# Antibody recognition of a helix and strand surface on a NifU domain

A methionine sits between a glutamate and an aspartate on one strand of the target, a greasy side chain in acidic surroundings. Together with neighbouring strands and a helix rich in carboxylates, it forms the site examined here on a bacterial NIF system FeS cluster assembly NifU C-terminal domain-containing protein. The binder is an antibody Fv. All structures and binding changes are a model's predictions, not observations.

Target sequence: MAGKKTTNKKTDFLKLSIDDQVEAVHNALSDEVYPQLEMHGGGMEIMDIEGTDVLIRYYGACGHCPISESITLPFIEETLQKKVDSKIKVVIV

Starting design: VH: QVQLQQPGAELVKPGASVRLSCKASGYTFTKYWIYWVRQRPGQGLQSIGGINTGSGNTNFNERFKTKATLTVDKSSSIAYLQLNSLTSEDSAVYYCTRGNEYLSPQRFDYWGQGTLVTVSA VL: DIQMTQTTSSLSASLGDRVTISCRASQDIIRFLNWYQQKPDGTVKLLIYYSKRLHSGVSSRFSGSGSGTDYSLTIKNLEQEDIATYFCQQSNRFPATFGGGTKLEIK

Modelled complex:
Amino acid sequence: MAGKKTTNKKTDFLKLSIDDQVEAVHNALSDEVYPQLEMHGGGMEIMDIEGTDVLIRYYGACGHCPISESITLPFIEETLQKKVDSKIKVVIV
Amino acid sequence: QVQLQQPGAELVKPGASVRLSCKASGYTFTKYWIYWVRQRPGQGLQSIGGINTGSGNTNFNERFKTKATLTVDKSSSIAYLQLNSLTSEDSAVYYCTRGNEYLSPQRFDYWGQGTLVTVSA
Amino acid sequence: DIQMTQTTSSLSASLGDRVTISCRASQDIIRFLNWYQQKPDGTVKLLIYYSKRLHSGVSSRFSGSGSGTDYSLTIKNLEQEDIATYFCQQSNRFPATFGGGTKLEIK
Repeated sequence: MAGKKTTNKKTDFLKLSIDDQVEAVHNALSDEVYPQLEMHGGGMEIMDIEGTDVLIRYYGACGHCPISESITLPFIEETLQKKVDSKIKVVIV
Repeated sequence: QVQLQQPGAELVKPGASVRLSCKASGYTFTKYWIYWVRQRPGQGLQSIGGINTGSGNTNFNERFKTKATLTVDKSSSIAYLQLNSLTSEDSAVYYCTRGNEYLSPQRFDYWGQGTLVTVSA
Repeated sequence: DIQMTQTTSSLSASLGDRVTISCRASQDIIRFLNWYQQKPDGTVKLLIYYSKRLHSGVSSRFSGSGSGTDYSLTIKNLEQEDIATYFCQQSNRFPATFGGGTKLEIK
């Protein structure tokens, strides 16, 4: 069966260009994370990617809430670990 | 080859408007923002604002919000900066430059050659 | 807006030299700092982003460093092609703001 590449290789993320890494992260967040943040009156920005560290910043209602660190951050991190690369860590800047 | 092509020069009279073009090639136009940066003679660089070429959404430096209008023509891969009510203080080189669609920090990875706008009576 | 200051406006050096260009931000920009090269013909290129990461295709003779409010660009083994004006730019907060530039001349 020609034409379809497996997407399960976790080390492929580090081989991507920065632009492709950011797109992969953005796409992984689009279905559940962005809508959930928006539903709660907030959002997030991708600030940079350094190795497997994804640097983010919250805005709106999410920006200063302790619940953001205890509930929302693990949700974002687990989503990226499942969809993009299991070694991803999310860092708030 | 990512390229942003700009005309070399525009001569305009005070009070007039001018529309500067930036033709993109060598990449998918709608996947990157286009930003505009001004450089007055002998001076540094000043950000004007940017446009998401896919959605048409804009971000402006507040200082230029009434001076400048940003538009795109997706079918031709051209971004436009229109400058209104020109004065001699608007005489400058105007660069277009490319920014990543999904990164918040503005990283300008490719630049046009700039258009020299001269406002002279 | 975040103010970016390059106190050295002009710098003269010899071929083969090592030079360092400084840039200071008016507040912590947490390494969201880029460096650009503007050639005498007006051509502008990105050299370094996120304080120290080299943009694709840029010579390893260029390096960046710094954190907080104080950043620098180092050019080693100067070549004739390095004649240019160098600008820092913060990308921590909109709008992007640039330093005043440092013009490098080869004597």

The prefixes H: and L: mark the binder's heavy and light chains, and unprefixed residues belong to the target. Numbering runs sequentially along each chain.

At the start, CDR-H3 reaches from the helix (D19, V22, E23, H26) to the strand spanning E45 to D48, while the light chain covers M47, D48, L55, R57 and V93.

## Step 1: H:K31Q, H:P105M and L:R31K

The model says that H:K31Q, H:P105M and L:R31K together greatly weaken the interface. Beforehand, H:K31 forms a salt bridge with E23, H:P105 rests on M47, and L:R31 grazes E50. The variant cannot be placed reliably, so its contacts are unknown. Lost charge or a more flexible CDR-H3 could contribute, but no change can be singled out.

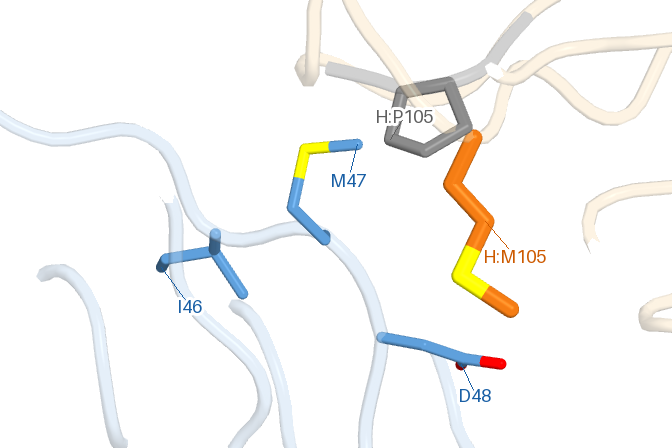
H:P105M is overlaid on the earlier pose near I46, M47 and D48, with the old side chain gray, the new one orange and the target blue. Throughout, dashed lines are the polar contacts of just the one model drawn; the discussion ignores those that don't recur across predictions.

## Step 2: H:Y102T, H:D109E and L:F32R

The sequence containing H:Y102T, H:D109E and L:F32R is predicted to bind far more loosely, with no dependable pose. It gives up the ring of H:Y102, which lies against E23 and H26, and that of L:F32, which covers M47 and V93. It also keeps a negative charge at H:109, where aspartate lies close to D19. Any of these may matter, and the starting design remains the running best.

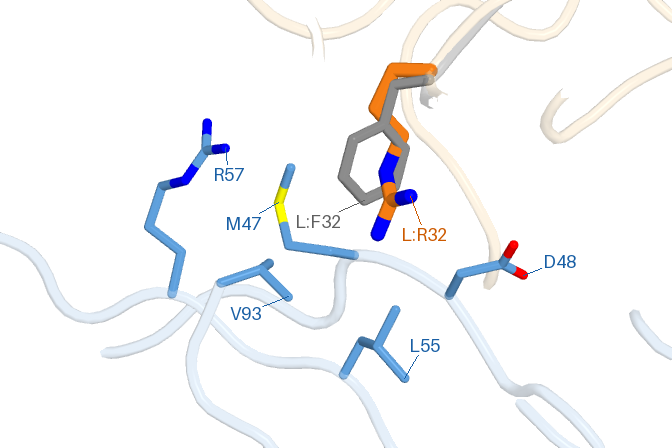
L:F32R is overlaid on the earlier pose near M47, R57 and V93.

## Step 3: H:K31R, H:S55N and H:N100L

With H:K31R, H:S55N and H:N100L, predicted affinity increases, and this variant becomes the running best. Lysine at H:31 pairs only with E23, whereas arginine bridges D20 and E23 and hydrogen bonds to the D19 backbone. H:100 trades a hydrogen bond to D19 for packing against D19 and V22. H:55 makes no lasting contact in either form. Meanwhile, H:R107 switches its salt bridge from D48 to D19, and H:Y102 loses touch with E23.

A broad guanidinium group suits clustered carboxylates, and leucine suits valine, although the credit belongs to the set.

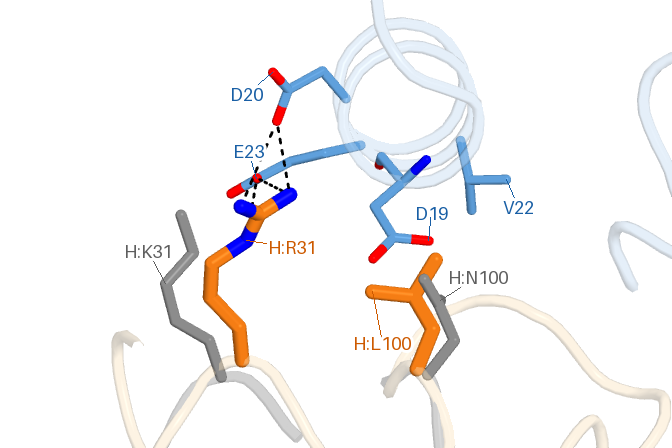
H:K31R and H:N100L are shown with D19, D20, V22 and E23.

## Step 4: H:R31N, H:G99K and L:K52H

Combining H:R31N, H:G99K and L:K52H gives predicted binding about level with the running best, which is retained. Asparagine surrenders the arginine's bonds and only brushes E23. L:H52 hydrogen bonds to E50, which the lysine hardly reaches, and H:99 has no stable contact before or after. The changes could each be neutral, or they could cancel.

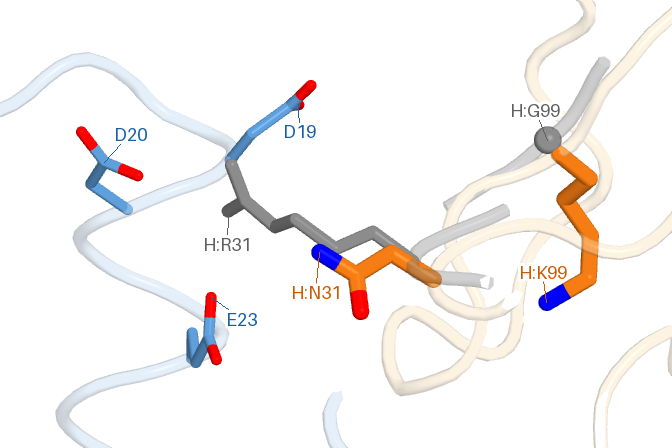
H:R31N and H:G99K are shown with D19, D20 and E23.

## Step 5: H:R31N

According to the model, H:R31N alone weakens the interface severely. The short, neutral amide again scarcely meets E23, and the links to D19 and D20 disappear. Reach and positive charge evidently matter here, and the accompanying changes in step 4 appear to have offset a substantial loss.

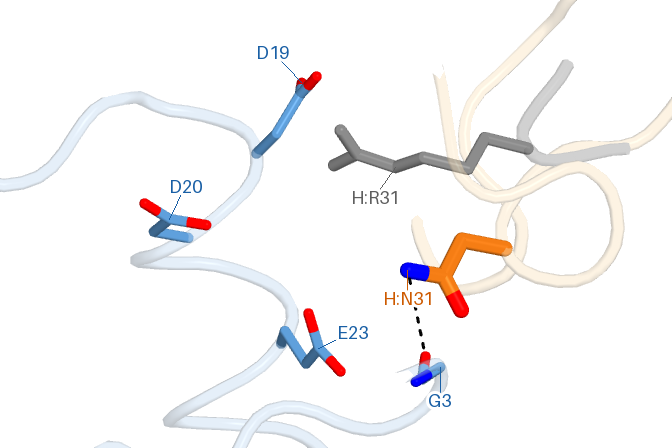
H:R31N is shown with D19, D20 and E23.

## Step 6: H:L103Y

The sequence carrying H:L103Y is expected to bind much less tightly. Tyrosine keeps the leucine's packing on V22, I46 and M47 and adds a hydrogen bond to D48. H:Y102 also gains contacts with V22, E23 and the I46 backbone. However, H:R31 loses D19 and D20, and H:Y32 loses its hydrogen bond to D19. The larger ring seems to fit only by disturbing the hold of CDR-H1 on the helix.

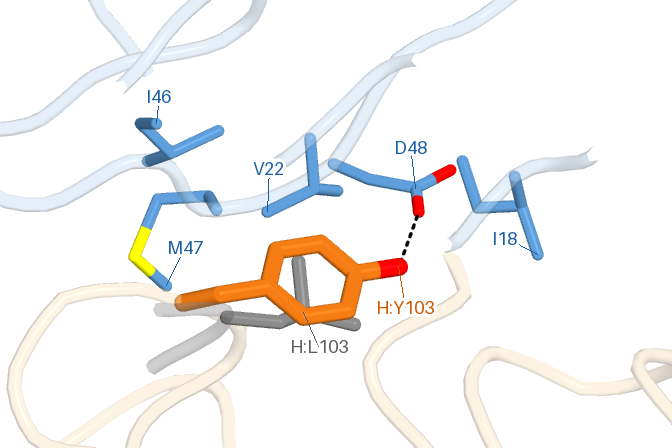
H:L103Y is shown with V22, I46, M47 and D48.

## Step 7: H:Y102L

The H:Y102L variant's computed affinity is roughly maintained, and the change is not adopted. Tyrosine lies against H26, while leucine touches both E23 and H26, and L:Y50 and L:R53 settle against E50. A sizeable nonpolar side chain apparently serves here without a ring or hydroxyl.

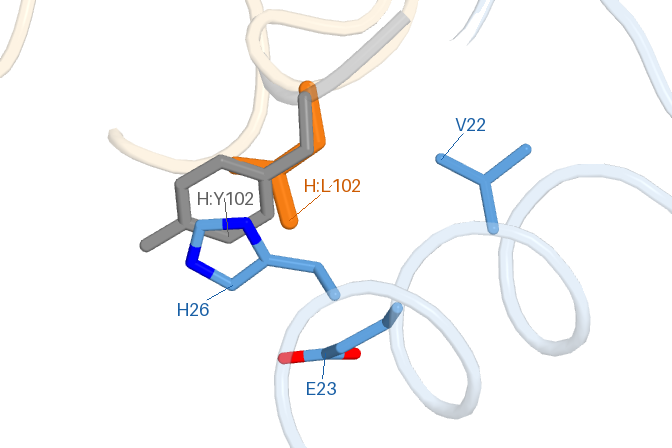
H:Y102L is shown with V22, E23 and H26.

## Step 8: H:R98G

Compared with the running best, H:R98G fares far worse in prediction and yields no trustworthy pose. The arginine only skims D19, so direct contact explains little. It may support the base of CDR-H3 or supply useful charge near the acidic helix, and glycine can do neither.

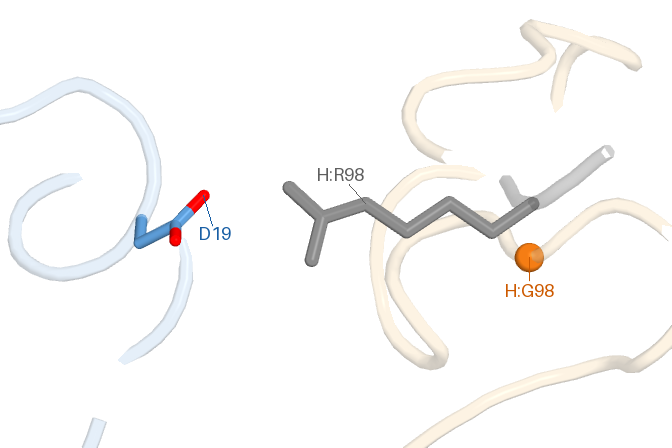
H:R98G is shown with D19.

## Step 9: H:S104Y

The model has H:S104Y weakening the interface sharply, leaving the pose uncertain. Serine nestles against E45 and hydrogen bonds to it, while its backbone pairs with that of I46. Backbone pairing demands a close approach, which a bulky ring probably obstructs.

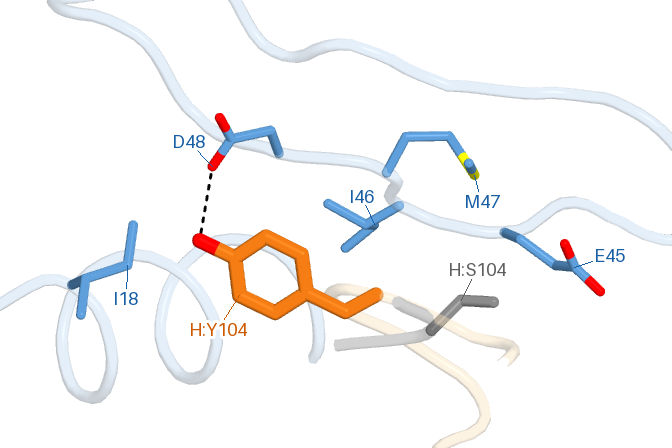
H:S104Y is shown with E45, I46 and M47.

## Step 10: L:K52H

The sequence with L:K52H is predicted to bind more tightly and becomes the running best. As in step 4, histidine replaces a glancing contact with a hydrogen bond to E50, and here L:R53 also comes to rest against that glutamate. A compact, well-placed donor seems more useful than a flexible charge that hardly reaches its partner.

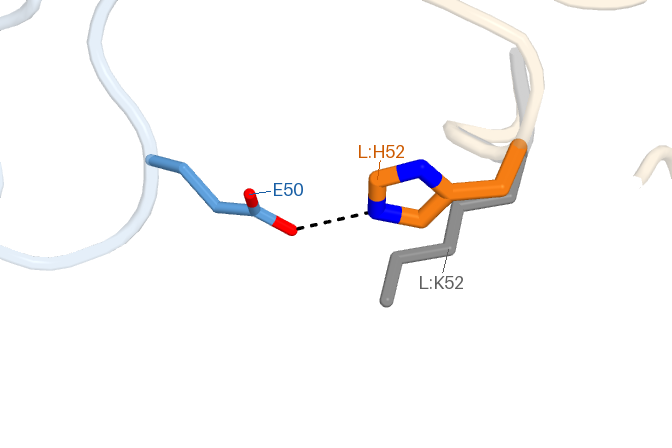
L:K52H is shown with E50.

## Step 11: H:L103I, L:R53M and L:R93Y

With H:L103I, L:R53M and L:R93Y, predicted affinity falls steeply and no convincing pose emerges. Isoleucine alters the shape that fits V22, I46 and M47. Methionine cannot reproduce the salt bridge from L:R53 to D48 or its hydrogen bond to the I49 backbone. L:R93 has no regular partner to lose. The first two changes are plausible causes, but neither is tested alone.

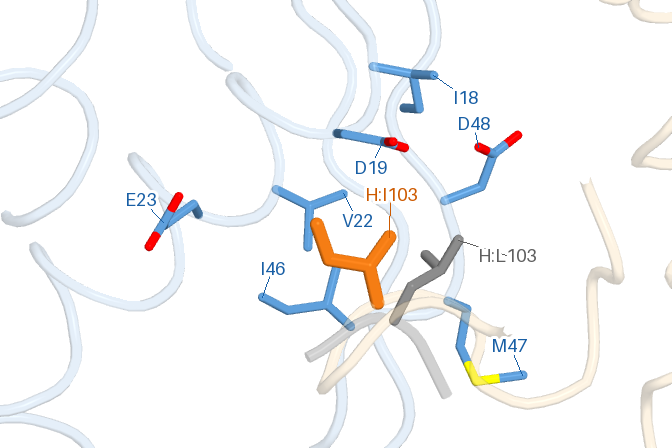
H:L103I is overlaid on the earlier pose near V22, I46 and M47.

## Step 12: L:F94S

Set against the running best, L:F94S is about equivalent in predicted binding and is not carried forward. Neither side chain engages the target consistently, which fits the tolerance for so different a residue.

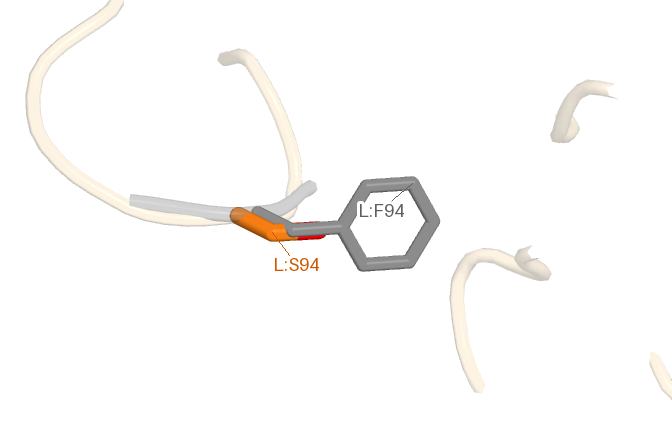
L:F94S is shown with no target residue close enough to draw.

## Step 13: L:F32V

The model indicates that L:F32V weakens the interface greatly. Phenylalanine spans M47 and V93, but valine reaches only M47, and the pose shifts. Nonpolar character alone seems insufficient without the size to cover both.

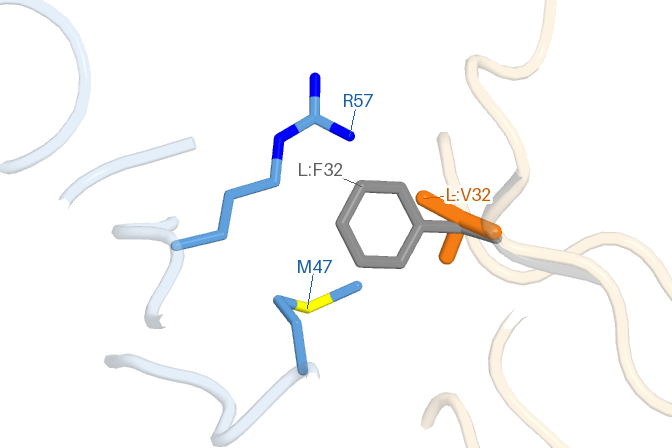
L:F32V is shown near M47 and R57, with the old binder laid onto the new pose.

## Step 14: H:R31D, H:L100R and H:D109T

The sequence containing H:R31D, H:L100R and H:D109T is computed to bind far more weakly, with no reliable placement. It puts a carboxylate where arginine pairs with D20 and E23, and a charge where leucine meets V22. Removing H:D109 might ease repulsion from D19, but any benefit is hidden. The charge reversal is a likely contributor, given step 5.

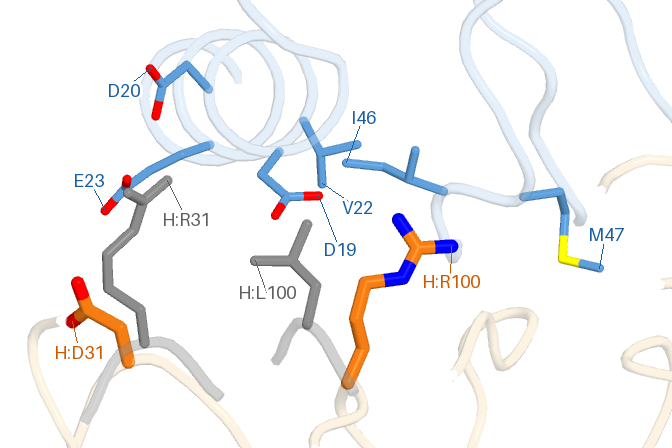
H:L100R and H:R31D are overlaid on the earlier pose near D19, D20, V22 and E23.

## Step 15: L:R31K

The L:R31K variant's predicted affinity drops heavily. Neither residue holds a steady contact with the target, so the contacts do not explain the loss. This conservative change may also have contributed to the result in step 1.

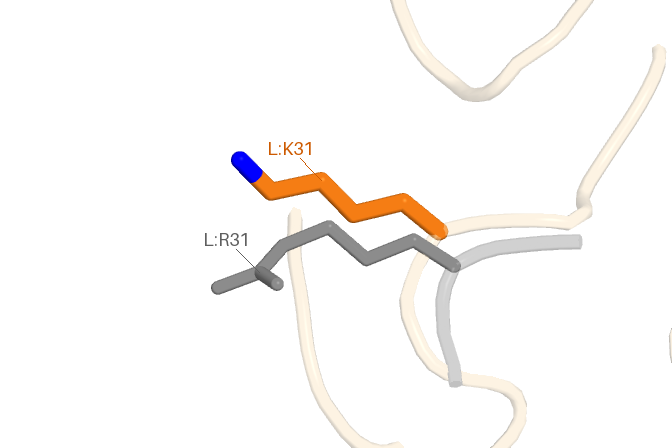
L:R31K is shown with no target residue within drawing range.

## Step 16: H:G99K

Relative to the running best, H:G99K improves predicted binding and is adopted. Like the glycine, lysine makes no persistent target contact, but H:Y102 regains its packing on E23. The effect is presumably indirect, through the shape of CDR-H3 or added positive charge near an acidic surface.

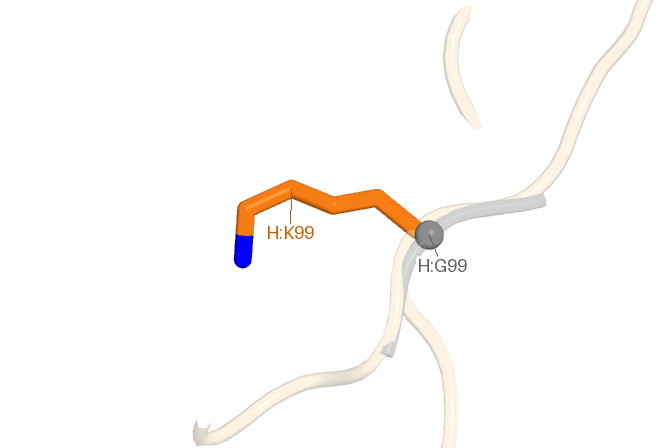
H:G99K is shown with no target residue near enough to include.

## Step 17: L:F32W

The model says that L:F32W weakens the interface. Tryptophan still covers M47 and V93, and H:L103 and H:R107 pick up contacts with D48. However, H:R98 and H:R107 both lose salt bridges to D19, and H:Y102 leaves E23. The larger ring appears to draw CDR-H3 toward the strand at the expense of the helix.

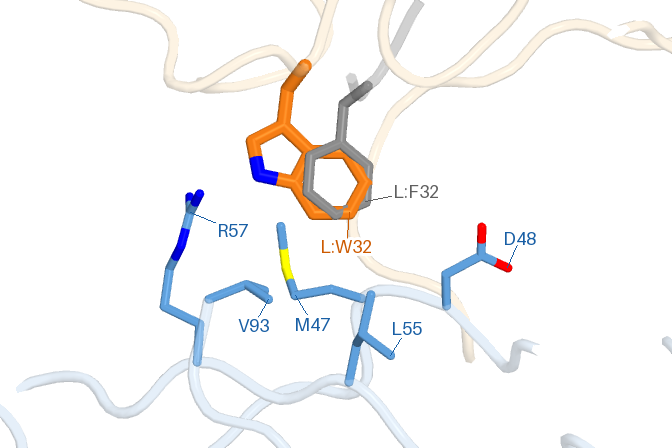
L:F32W is shown with M47, D48 and V93.

## The resulting design

The best design overall comes from step 16 and carries H:K31R, H:S55N, H:G99K, H:N100L and L:K52H. It is predicted to bind far better than the starting design, with a confidently modelled interface.

Final design: VH: QVQLQQPGAELVKPGASVRLSCKASGYTFTRYWIYWVRQRPGQGLQSIGGINTGNGNTNFNERFKTKATLTVDKSSSIAYLQLNSLTSEDSAVYYCTRKLEYLSPQRFDYWGQGTLVTVSA VL: DIQMTQTTSSLSASLGDRVTISCRASQDIIRFLNWYQQKPDGTVKLLIYYSHRLHSGVSSRFSGSGSGTDYSLTIKNLEQEDIATYFCQQSNRFPATFGGGTKLEIK

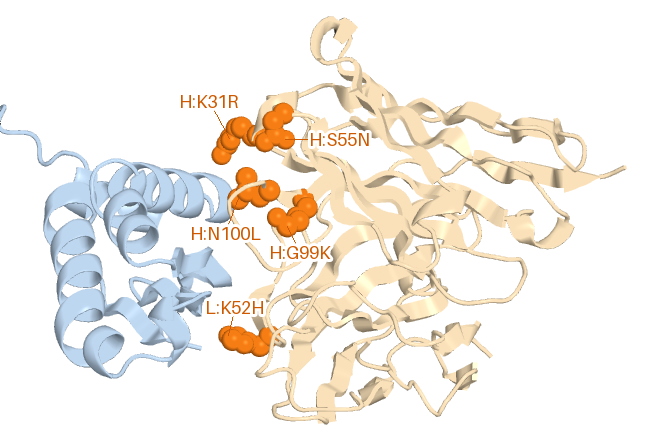
The whole final complex shows the target in pale blue, the binder in pale orange and the side chains that differ from the start as orange spheres.

## What the target wants from a binder

On the helix, the predictions favor long, positive side chains: H:R31 for D20 and E23, and H:R98 and H:R107 for D19, which also accepts a hydrogen bond from H:Y32. Along the strands, they favor a small polar H:S104 beside E45 and I46, H:R53's light-chain position being filled by arginine (L:R53) at D48, and histidine at L:52 for E50.

The nonpolar surface calls for a close fit. The preferred design places leucines at H:100 and H:103 against V22, with the latter also reaching I46 and M47. Phenylalanine at L:32 spans M47 and V93 better than valine or tryptophan. Tyrosine and leucine both serve at H:102, and L:94 tolerates serine.

The predictions argue against shortening and neutralizing H:31, enlarging H:103 or H:104, and gaining strand contacts at the cost of the grip on D19. They also favor H:K99 and L:R31, so a residue without a steady contact should not be assumed free to change.